Editing a minibinder against MinC

The target is the probable septum site-determining protein MinC from a hydrothermal vent metagenome.

Target sequence: MQTKQYSVKVFEVNVVDEEQTLAFFEKNYVFFRKHLISLHGRVTSKIESYLKEKQLTYIIGAKLHPTKEQKSAAPTSSEVEDNLKVIDKLVRSGQELKIKGDLLLLNRVNSGGTIDIDGNLIVTQIVEGSIRCRGKFMMLKASPKANIVFNDVEVDNRYLQERLNRVDLQEDEIRITPVLKETSWV

Starting binder sequence: NLFLRLAFSSPENKEEVPDIASGIESYLKYLIEQGSPEEREEYEELLEDVREEGKETYEKFEIEEELNQ

A model of the two together, with the target as the first chain:
Amino acid sequence: MQTKQYSVKVFEVNVVDEEQTLAFFEKNYVFFRKHLISLHGRVTSKIESYLKEKQLTYIIGAKLHPTKEQKSAAPTSSEVEDNLKVIDKLVRSGQELKIKGDLLLLNRVNSGGTIDIDGNLIVTQIVEGSIRCRGKFMMLKASPKANIVFNDVEVDNRYLQERLNRVDLQEDEIRITPVLKETSWV
Amino acid sequence: NLFLRLAFSSPENKEEVPDIASGIESYLKYLIEQGSPEEREEYEELLEDVREEGKETYEKFEIEEELNQ
């Protein structure tokens, strides 16, 4: 008897609506070309035919035991499973986001909005409010109105205007480096 | 990956796409520097996926701009 052992990434889907599921895979199937797709719920033959047409590997109704899943009675460990939190909503005036891990914010921070984060921060649109970040780096662009504090050091946001910049500490000094576009399609 | 779909569905125009791609790429490069060999392979694959999704999203906006002229 010969055996092989290797690991495969699993993408788990609880199917509720056939059309919504098909639309999702039609847009995103390329991202799962190296995944095992684990289907649950209202899986139909049409969904299976589509996955087979796109040469995606799937199973139905399997009970898998992920190696990093914690089954303790502890109230929450979802942030441990999501190393990077993603938020697509703007931070409004008067709102404060408190994040323990890393954050990707796909929107802006308005004047009067605050982010207080223990991990790394990426904001893809303008920051006009306040940032307190204690991570190893952050990436953002900021208006002159912003108040940016990185590891207890106030950042001169005049160097953060007009483009996305990486901010980190080098020997207790703020280092600001432009984020260069490394793609050939722009 | 679901987070890539969310990330690249958020832009409203083509000029926003490079910032999203560059931000995610920079974060992945940071993870690659700190990861084990197995983790690096996963993040390197995701890095390629970010580049492909960014390109497709950018080109989609270019087509839409052409059609609206």

All structures and outcomes described here are computed predictions, and none has been checked by experiment.

1. The first candidate changes the binder's first helix, F to R at position 3 and A to I at position 7. The pair is predicted to destabilize the complex. In the starting design, our baseline, F3 rests on target V86 and A7 on target L106, both hydrophobic. The candidate has no reliable placement on the target, so its contacts are unknown, but a charged arginine may be a poor partner for valine.

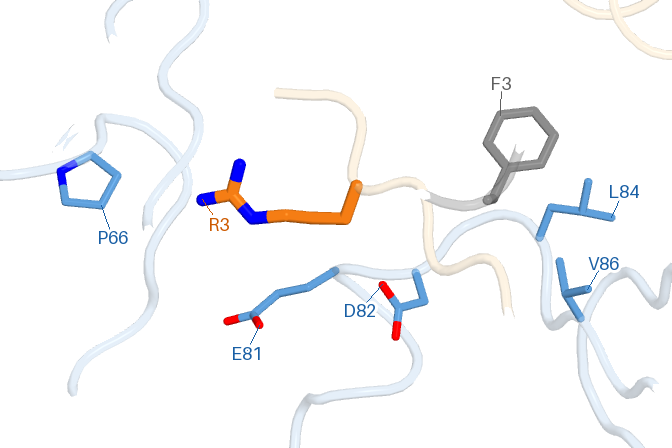
F to R at binder position 3 near target E81, L84 and V86, with the old side chain gray, the new one orange and target residues blue. The close-ups each come from a single predicted structure, whose polar contacts are dashed; the text counts only contacts that most of the models share.

2. Changing E to A at position 16, in helix 2, and E to R at position 52, in helix 3, is expected to hurt. Binder E16 only grazes target Q125, whereas E52 forms a salt bridge with target R33. Reversing that charge could turn attraction into repulsion, though no dependable binding arrangement emerges to confirm it. The baseline stays.

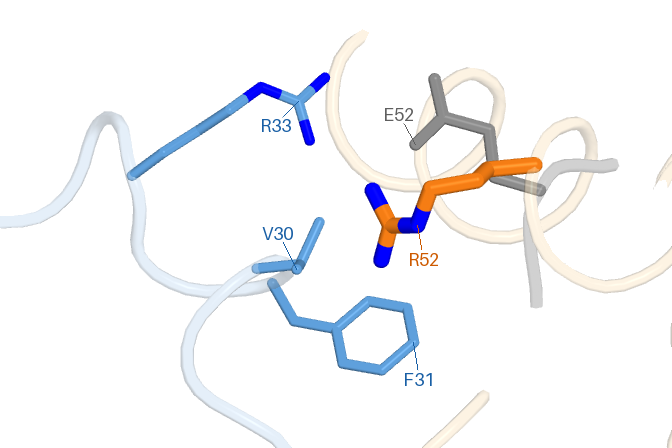
E to R at binder position 52, with target V30, F31 and R33.

3. Next come L to I at position 6 and Y to H at position 30, which are predicted to diminish binding. In the baseline, L6 lies against target V86 and D88, and Y30 against target K136 and F137. The candidate's position is uncertain. Isoleucine branches closer to the backbone and histidine offers a smaller, more polar ring, so either could loosen the fit.

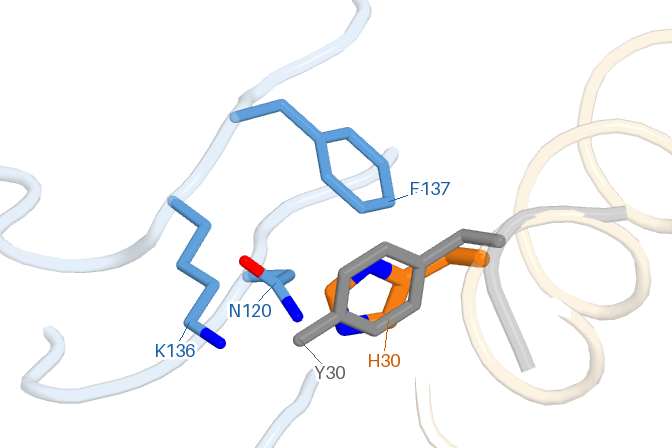
Y to H at binder position 30, with target N120, K136 and F137.

4. Two edits in helix 3, K to E at position 55 and K to R at position 60, are predicted to destabilize the complex. Binder K55 lies along target W185, while K60 has no consistent partner. The prediction does not settle on an arrangement. A long, positive side chain generally suits the face of a tryptophan ring, which may be why glutamate is a poor substitute.

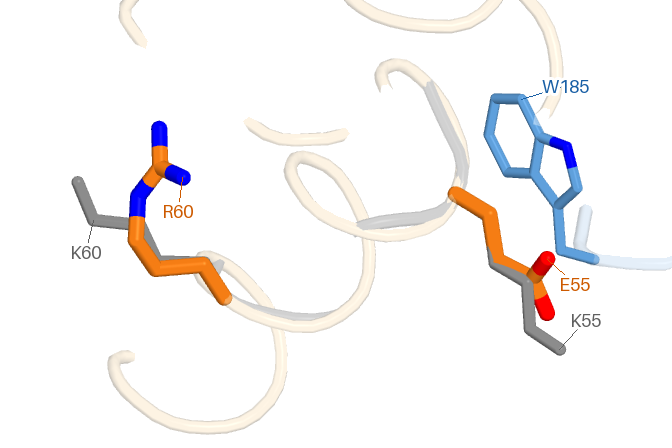
K to E at binder position 55 and K to R at position 60, with target W185.

5. This candidate combines Y to W at position 30 with G to M at position 54 and is expected to hurt. Both edits add bulk, one where binder Y30 already meets target K136 and F137, the other where G54 brushes target W185. Crowding is a possible cause, but the candidate cannot be placed well enough to tell.

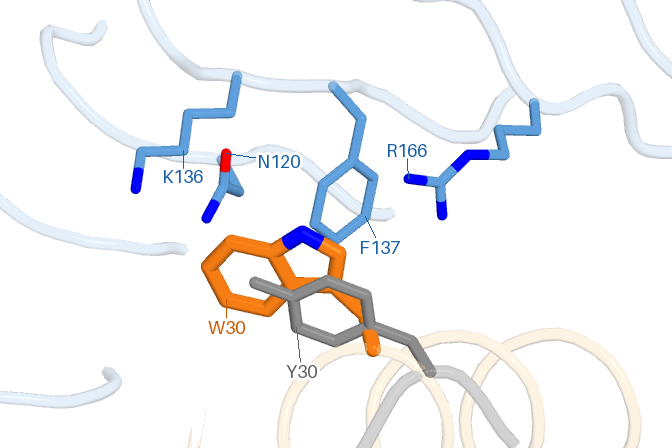
Y to W at binder position 30, with target K136, F137 and R166.

6. With E to N at position 42 and K to R at position 55, binding is predicted to diminish. Binder E42 has no regular partner in this baseline, and arginine keeps the positive charge that K55 holds beside target W185. No trustworthy arrangement results, and the old contacts do not explain why such mild edits fare badly.

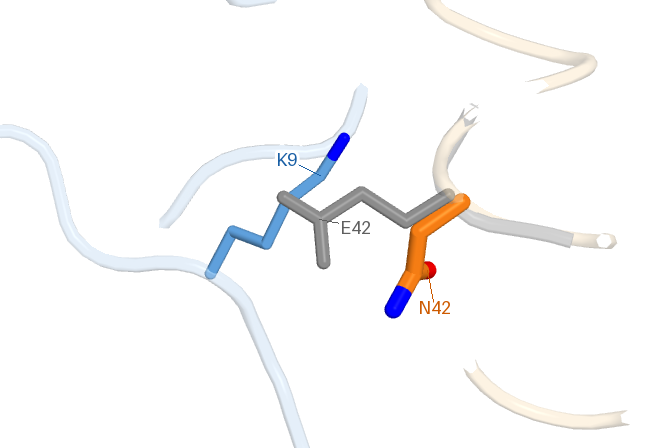
E to N at binder position 42, with target K9.

7. The neighboring edits G to Y at position 54 and K to N at position 55 are predicted to destabilize the complex. Both original residues sit by target W185, and their replacements cannot be located with confidence. Tyrosine may need too much room, or asparagine may be too short to cover the ring. All three candidates that replace K55 fall behind, although each carries a second edit.

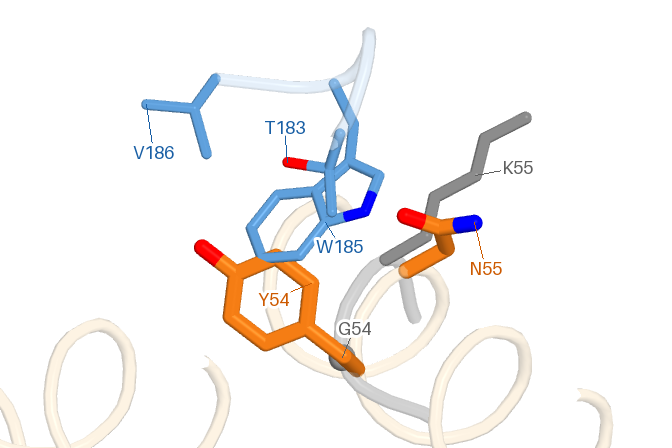
G to Y at binder position 54 and K to N at position 55, with target T183, W185 and V186.

8. Changing E to R at both positions 25 and 42 is predicted to leave binding about the same. Binder E25 sits close to the like charge of target E182, and R25 turns this into a salt bridge, while R42 just reaches target E79. However, the binder shifts, separating its A7 from target L106, its P18 from target W185 and its K29 from target E182. The gain and losses plausibly cancel, and the baseline is unchanged.

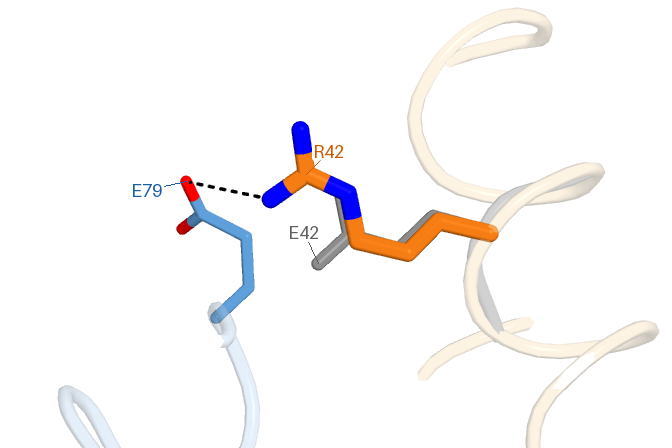
E to R at binder position 42, with target E79.

9. Pairing A to S at position 21 with Y to W at position 30 is predicted to diminish binding sharply. Binder A21 nestles against target W185, where a polar hydroxyl may be unwelcome, and Y30 lies on target K136 and F137. The candidate finds no convincing position. W30 has now appeared in two setbacks, but never alone.

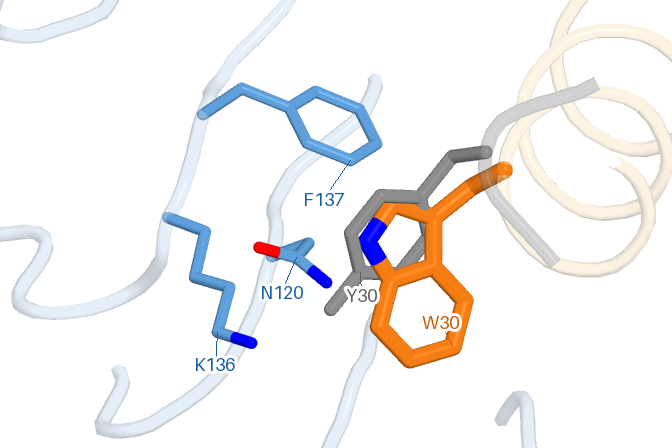
Y to W at binder position 30, with target N120, K136 and F137.

10. Two edits in helix 2, I to Y at position 20 and G to N at position 23, are expected to hurt. Binder I20 rests on target T124, and G23 lightly touches target I122, M139 and L164. The new contacts are unresolved, but larger, more polar side chains may hold the helix away from this mostly hydrophobic surface.

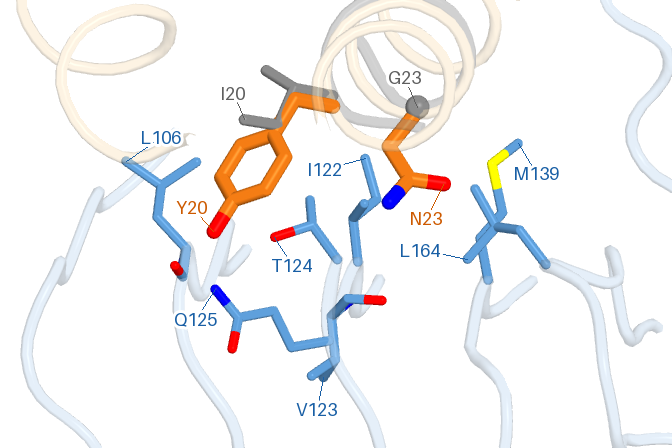
I to Y at binder position 20 and G to N at position 23, with target I122, T124, M139 and L164.

11. The edits A to I at position 7 and P to E at position 18 are predicted to stabilize the complex. Where A7 reaches only target L106, I7 spans target V86, L104 and L106. Binder E18 gives up proline's contact with target V186 but keeps K181 and W185, adding a salt bridge to K181. Either gain could offset a shift that brings binder E39 near the like charge of target E79. Both edits enter the baseline. Since I7 is tolerated here, R3 looks the likelier problem in candidate 1.

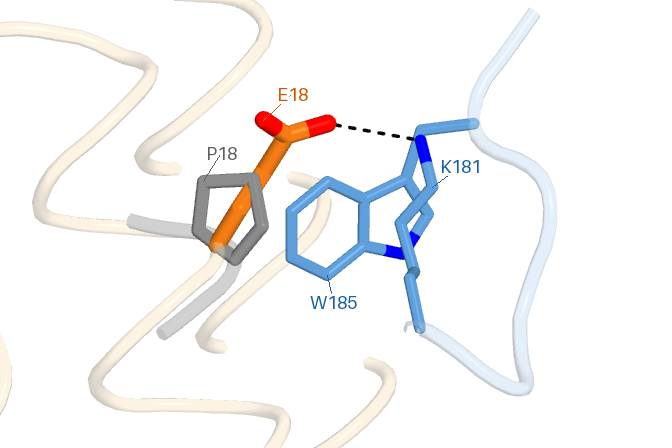
P to E at binder position 18, with target K181 and W185.

12. On the new baseline, V to D at position 17 and E to L at position 42 are expected to hurt considerably. Binder V17 skims target W185, and E42 now lies against target S78 and hydrogen bonds to the backbone of target E79. Leucine's side chain cannot make that bond, and aspartate puts a negative charge near the tryptophan. With the candidate's placement unclear, both remain possible causes.

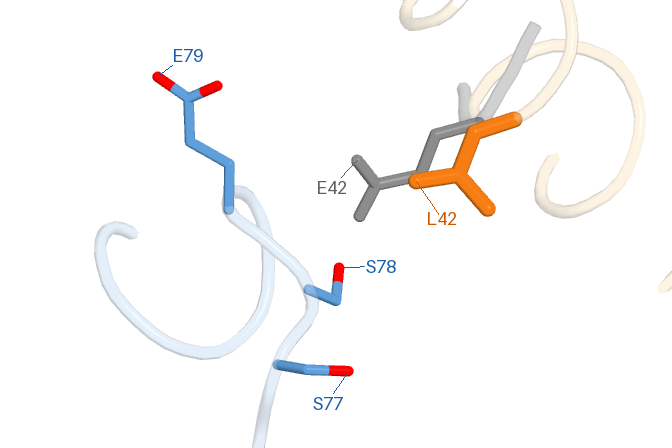
E to L at binder position 42, with target S77, S78 and E79.

13. A candidate with F to L at position 3 and G to E at position 23 is predicted to destabilize the complex severely. Binder F3 covers target V80, E81 and V86, while G23 sits just within reach of target I122, M139, L164 and V179. No credible arrangement emerges. Leucine may cover too little of the first patch, and glutamate may force a charge into the second.

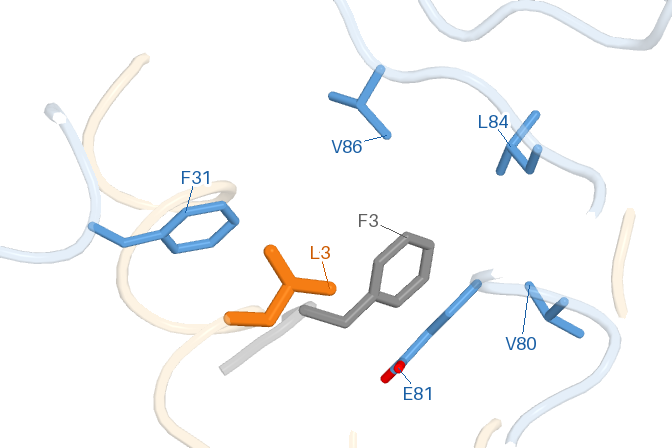
F to L at binder position 3, with target V80, E81, L84 and V86.

14. Changing F to W at position 3 and L to S at position 28 is predicted to boost binding greatly. W3 keeps target V80, E81 and V86 and extends to L84, while S28 gives up only a faint touch on target V80. The binder shifts, and its L2 gains contact with target F24 and P75, plus a backbone hydrogen bond to target A74. The larger ring probably fills its hydrophobic site better, though S28 may also contribute. Both edits are carried forward.

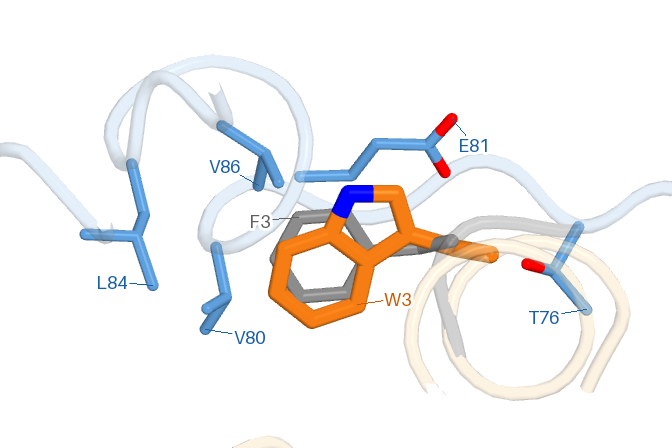
F to W at binder position 3, with target V80, E81, L84 and V86.

15. Together, R to D at position 5 and L to I at position 46 are predicted to diminish binding substantially. Binder R5 stretches along target F11, Q70 and A73 and hydrogen bonds to the backbone of target K71, whereas the short D5 hardly reaches Q70. Position 46 keeps its contact with target V80, so the arginine is the likelier loss. Helix 1 also loses links from binder L2, L6 and I7 to target A74, N28 and L104, respectively. The baseline stays.

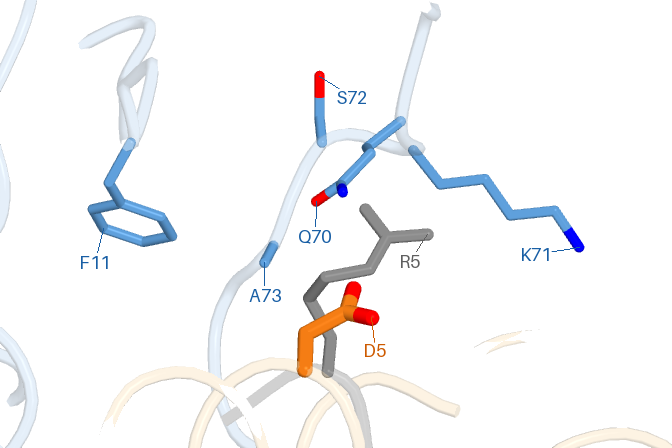
R to D at binder position 5, with target F11, Q70, K71 and A73.

16. The edits E to W at position 18 and G to M at position 23 are expected to hurt badly. W18 still meets target K181 and W185 but lacks the salt bridge. M23 presses on target I122, T124, M139 and L164, where glycine makes only light contact. The binder shifts and gains salt bridges from helix 3, yet its L2 leaves target F24 and A74, and its R5 leaves target F11 and nears the like charge of target R33. Added bulk on helix 2 may pry helix 1 out of place.

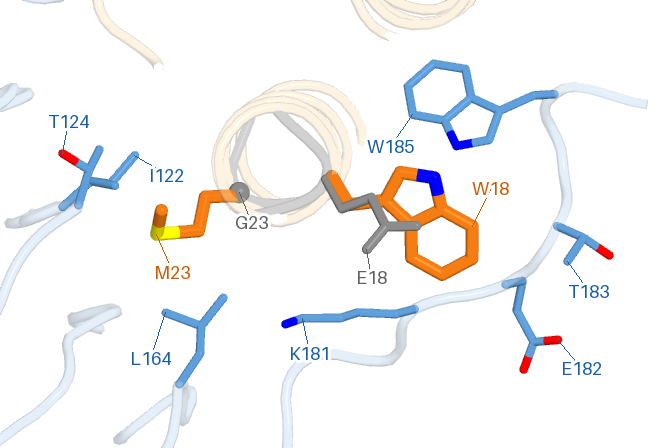
E to W at binder position 18 and G to M at position 23, with target I122, T124, K181 and W185.

17. Changing I to L at position 24 and K to R at position 60 is predicted to boost binding. Position 24 rests on target L104 before and after, and position 60 trades a glancing contact with target K68 for one with target Q70. Binder L31 gains target V80, while binder E52 and E56 lose polar links to target K71. Leucine may fit a little more snugly, but the contacts offer no clear explanation. This candidate becomes the baseline.

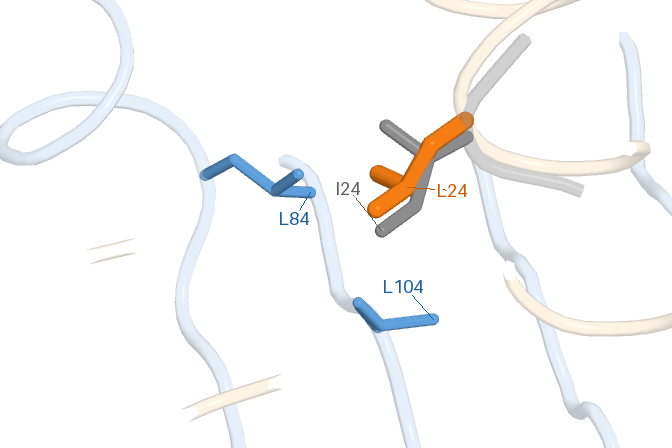
I to L at binder position 24, with target L84 and L104.

18. In helix 1, W to R at position 3 and L to F at position 6 are predicted to destabilize the complex. R3 hydrogen bonds to the backbone of target E81 and L84 but loses tryptophan's packing against V80 and L84. Binder L6 sits among target F11, F24, N28, F31 and F32, whereas F6 meets only target D88. Binder S22 gains target V179 and K181, but binder L2 and R5 part from target A74 and F11. The new contacts apparently cannot replace the lost hydrophobic packing, and the baseline stays.

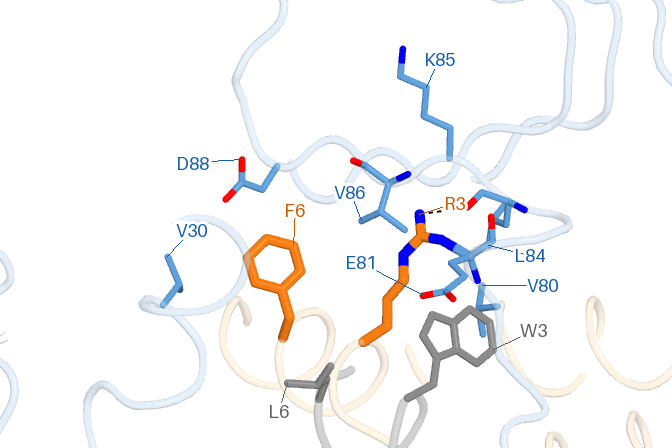
W to R at binder position 3 and L to F at position 6, with target V80, E81, L84, V86 and D88.

The best design is candidate 17, which carries W3, I7, E18, L24, S28 and R60. It has a confidently modelled interface and is predicted to bind far better than the starting design.

Final binder sequence: NLWLRLIFSSPENKEEVEDIASGLESYSKYLIEQGSPEEREEYEELLEDVREEGKETYERFEIEEELNQ

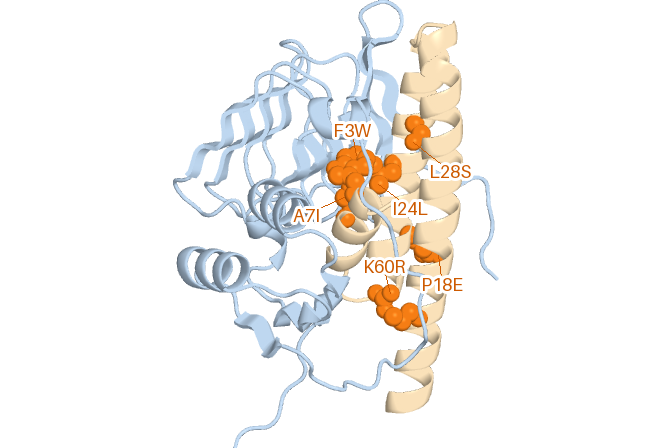
The final complex, with the target pale blue, the binder pale orange and side chains that differ from the start as orange spheres.

Because every candidate carries two edits, this target's preferences at single positions are inferences. In helix 1, the predictions favor a large aromatic at position 3 for target V80, L84 and V86, leucine at 6 among the target's phenylalanines, and isoleucine at 7 for target L104 and L106. Binder L2 and the long R5 hold the target loop from Q70 to P75.

In helix 2, they favor hydrophobic side chains at 20 and 24, a tiny glycine at 23, and tyrosines at 27 and 30 beside target F137, with Y27 also hydrogen bonding to target D102. Target W185 is enclosed by binder V17, E18, A21, K55 and Y58. Complementary charges complete the surface, with binder D19 meeting target K141, and binder K29 and R51 meeting target E182.

The predictions argue against a smaller or charged residue at 3, a short acid at 5, added bulk at 23, 30 or 54, and disturbing the residues around target W185. Above all, they disfavor gaining local contacts at the cost of unseating helix 1.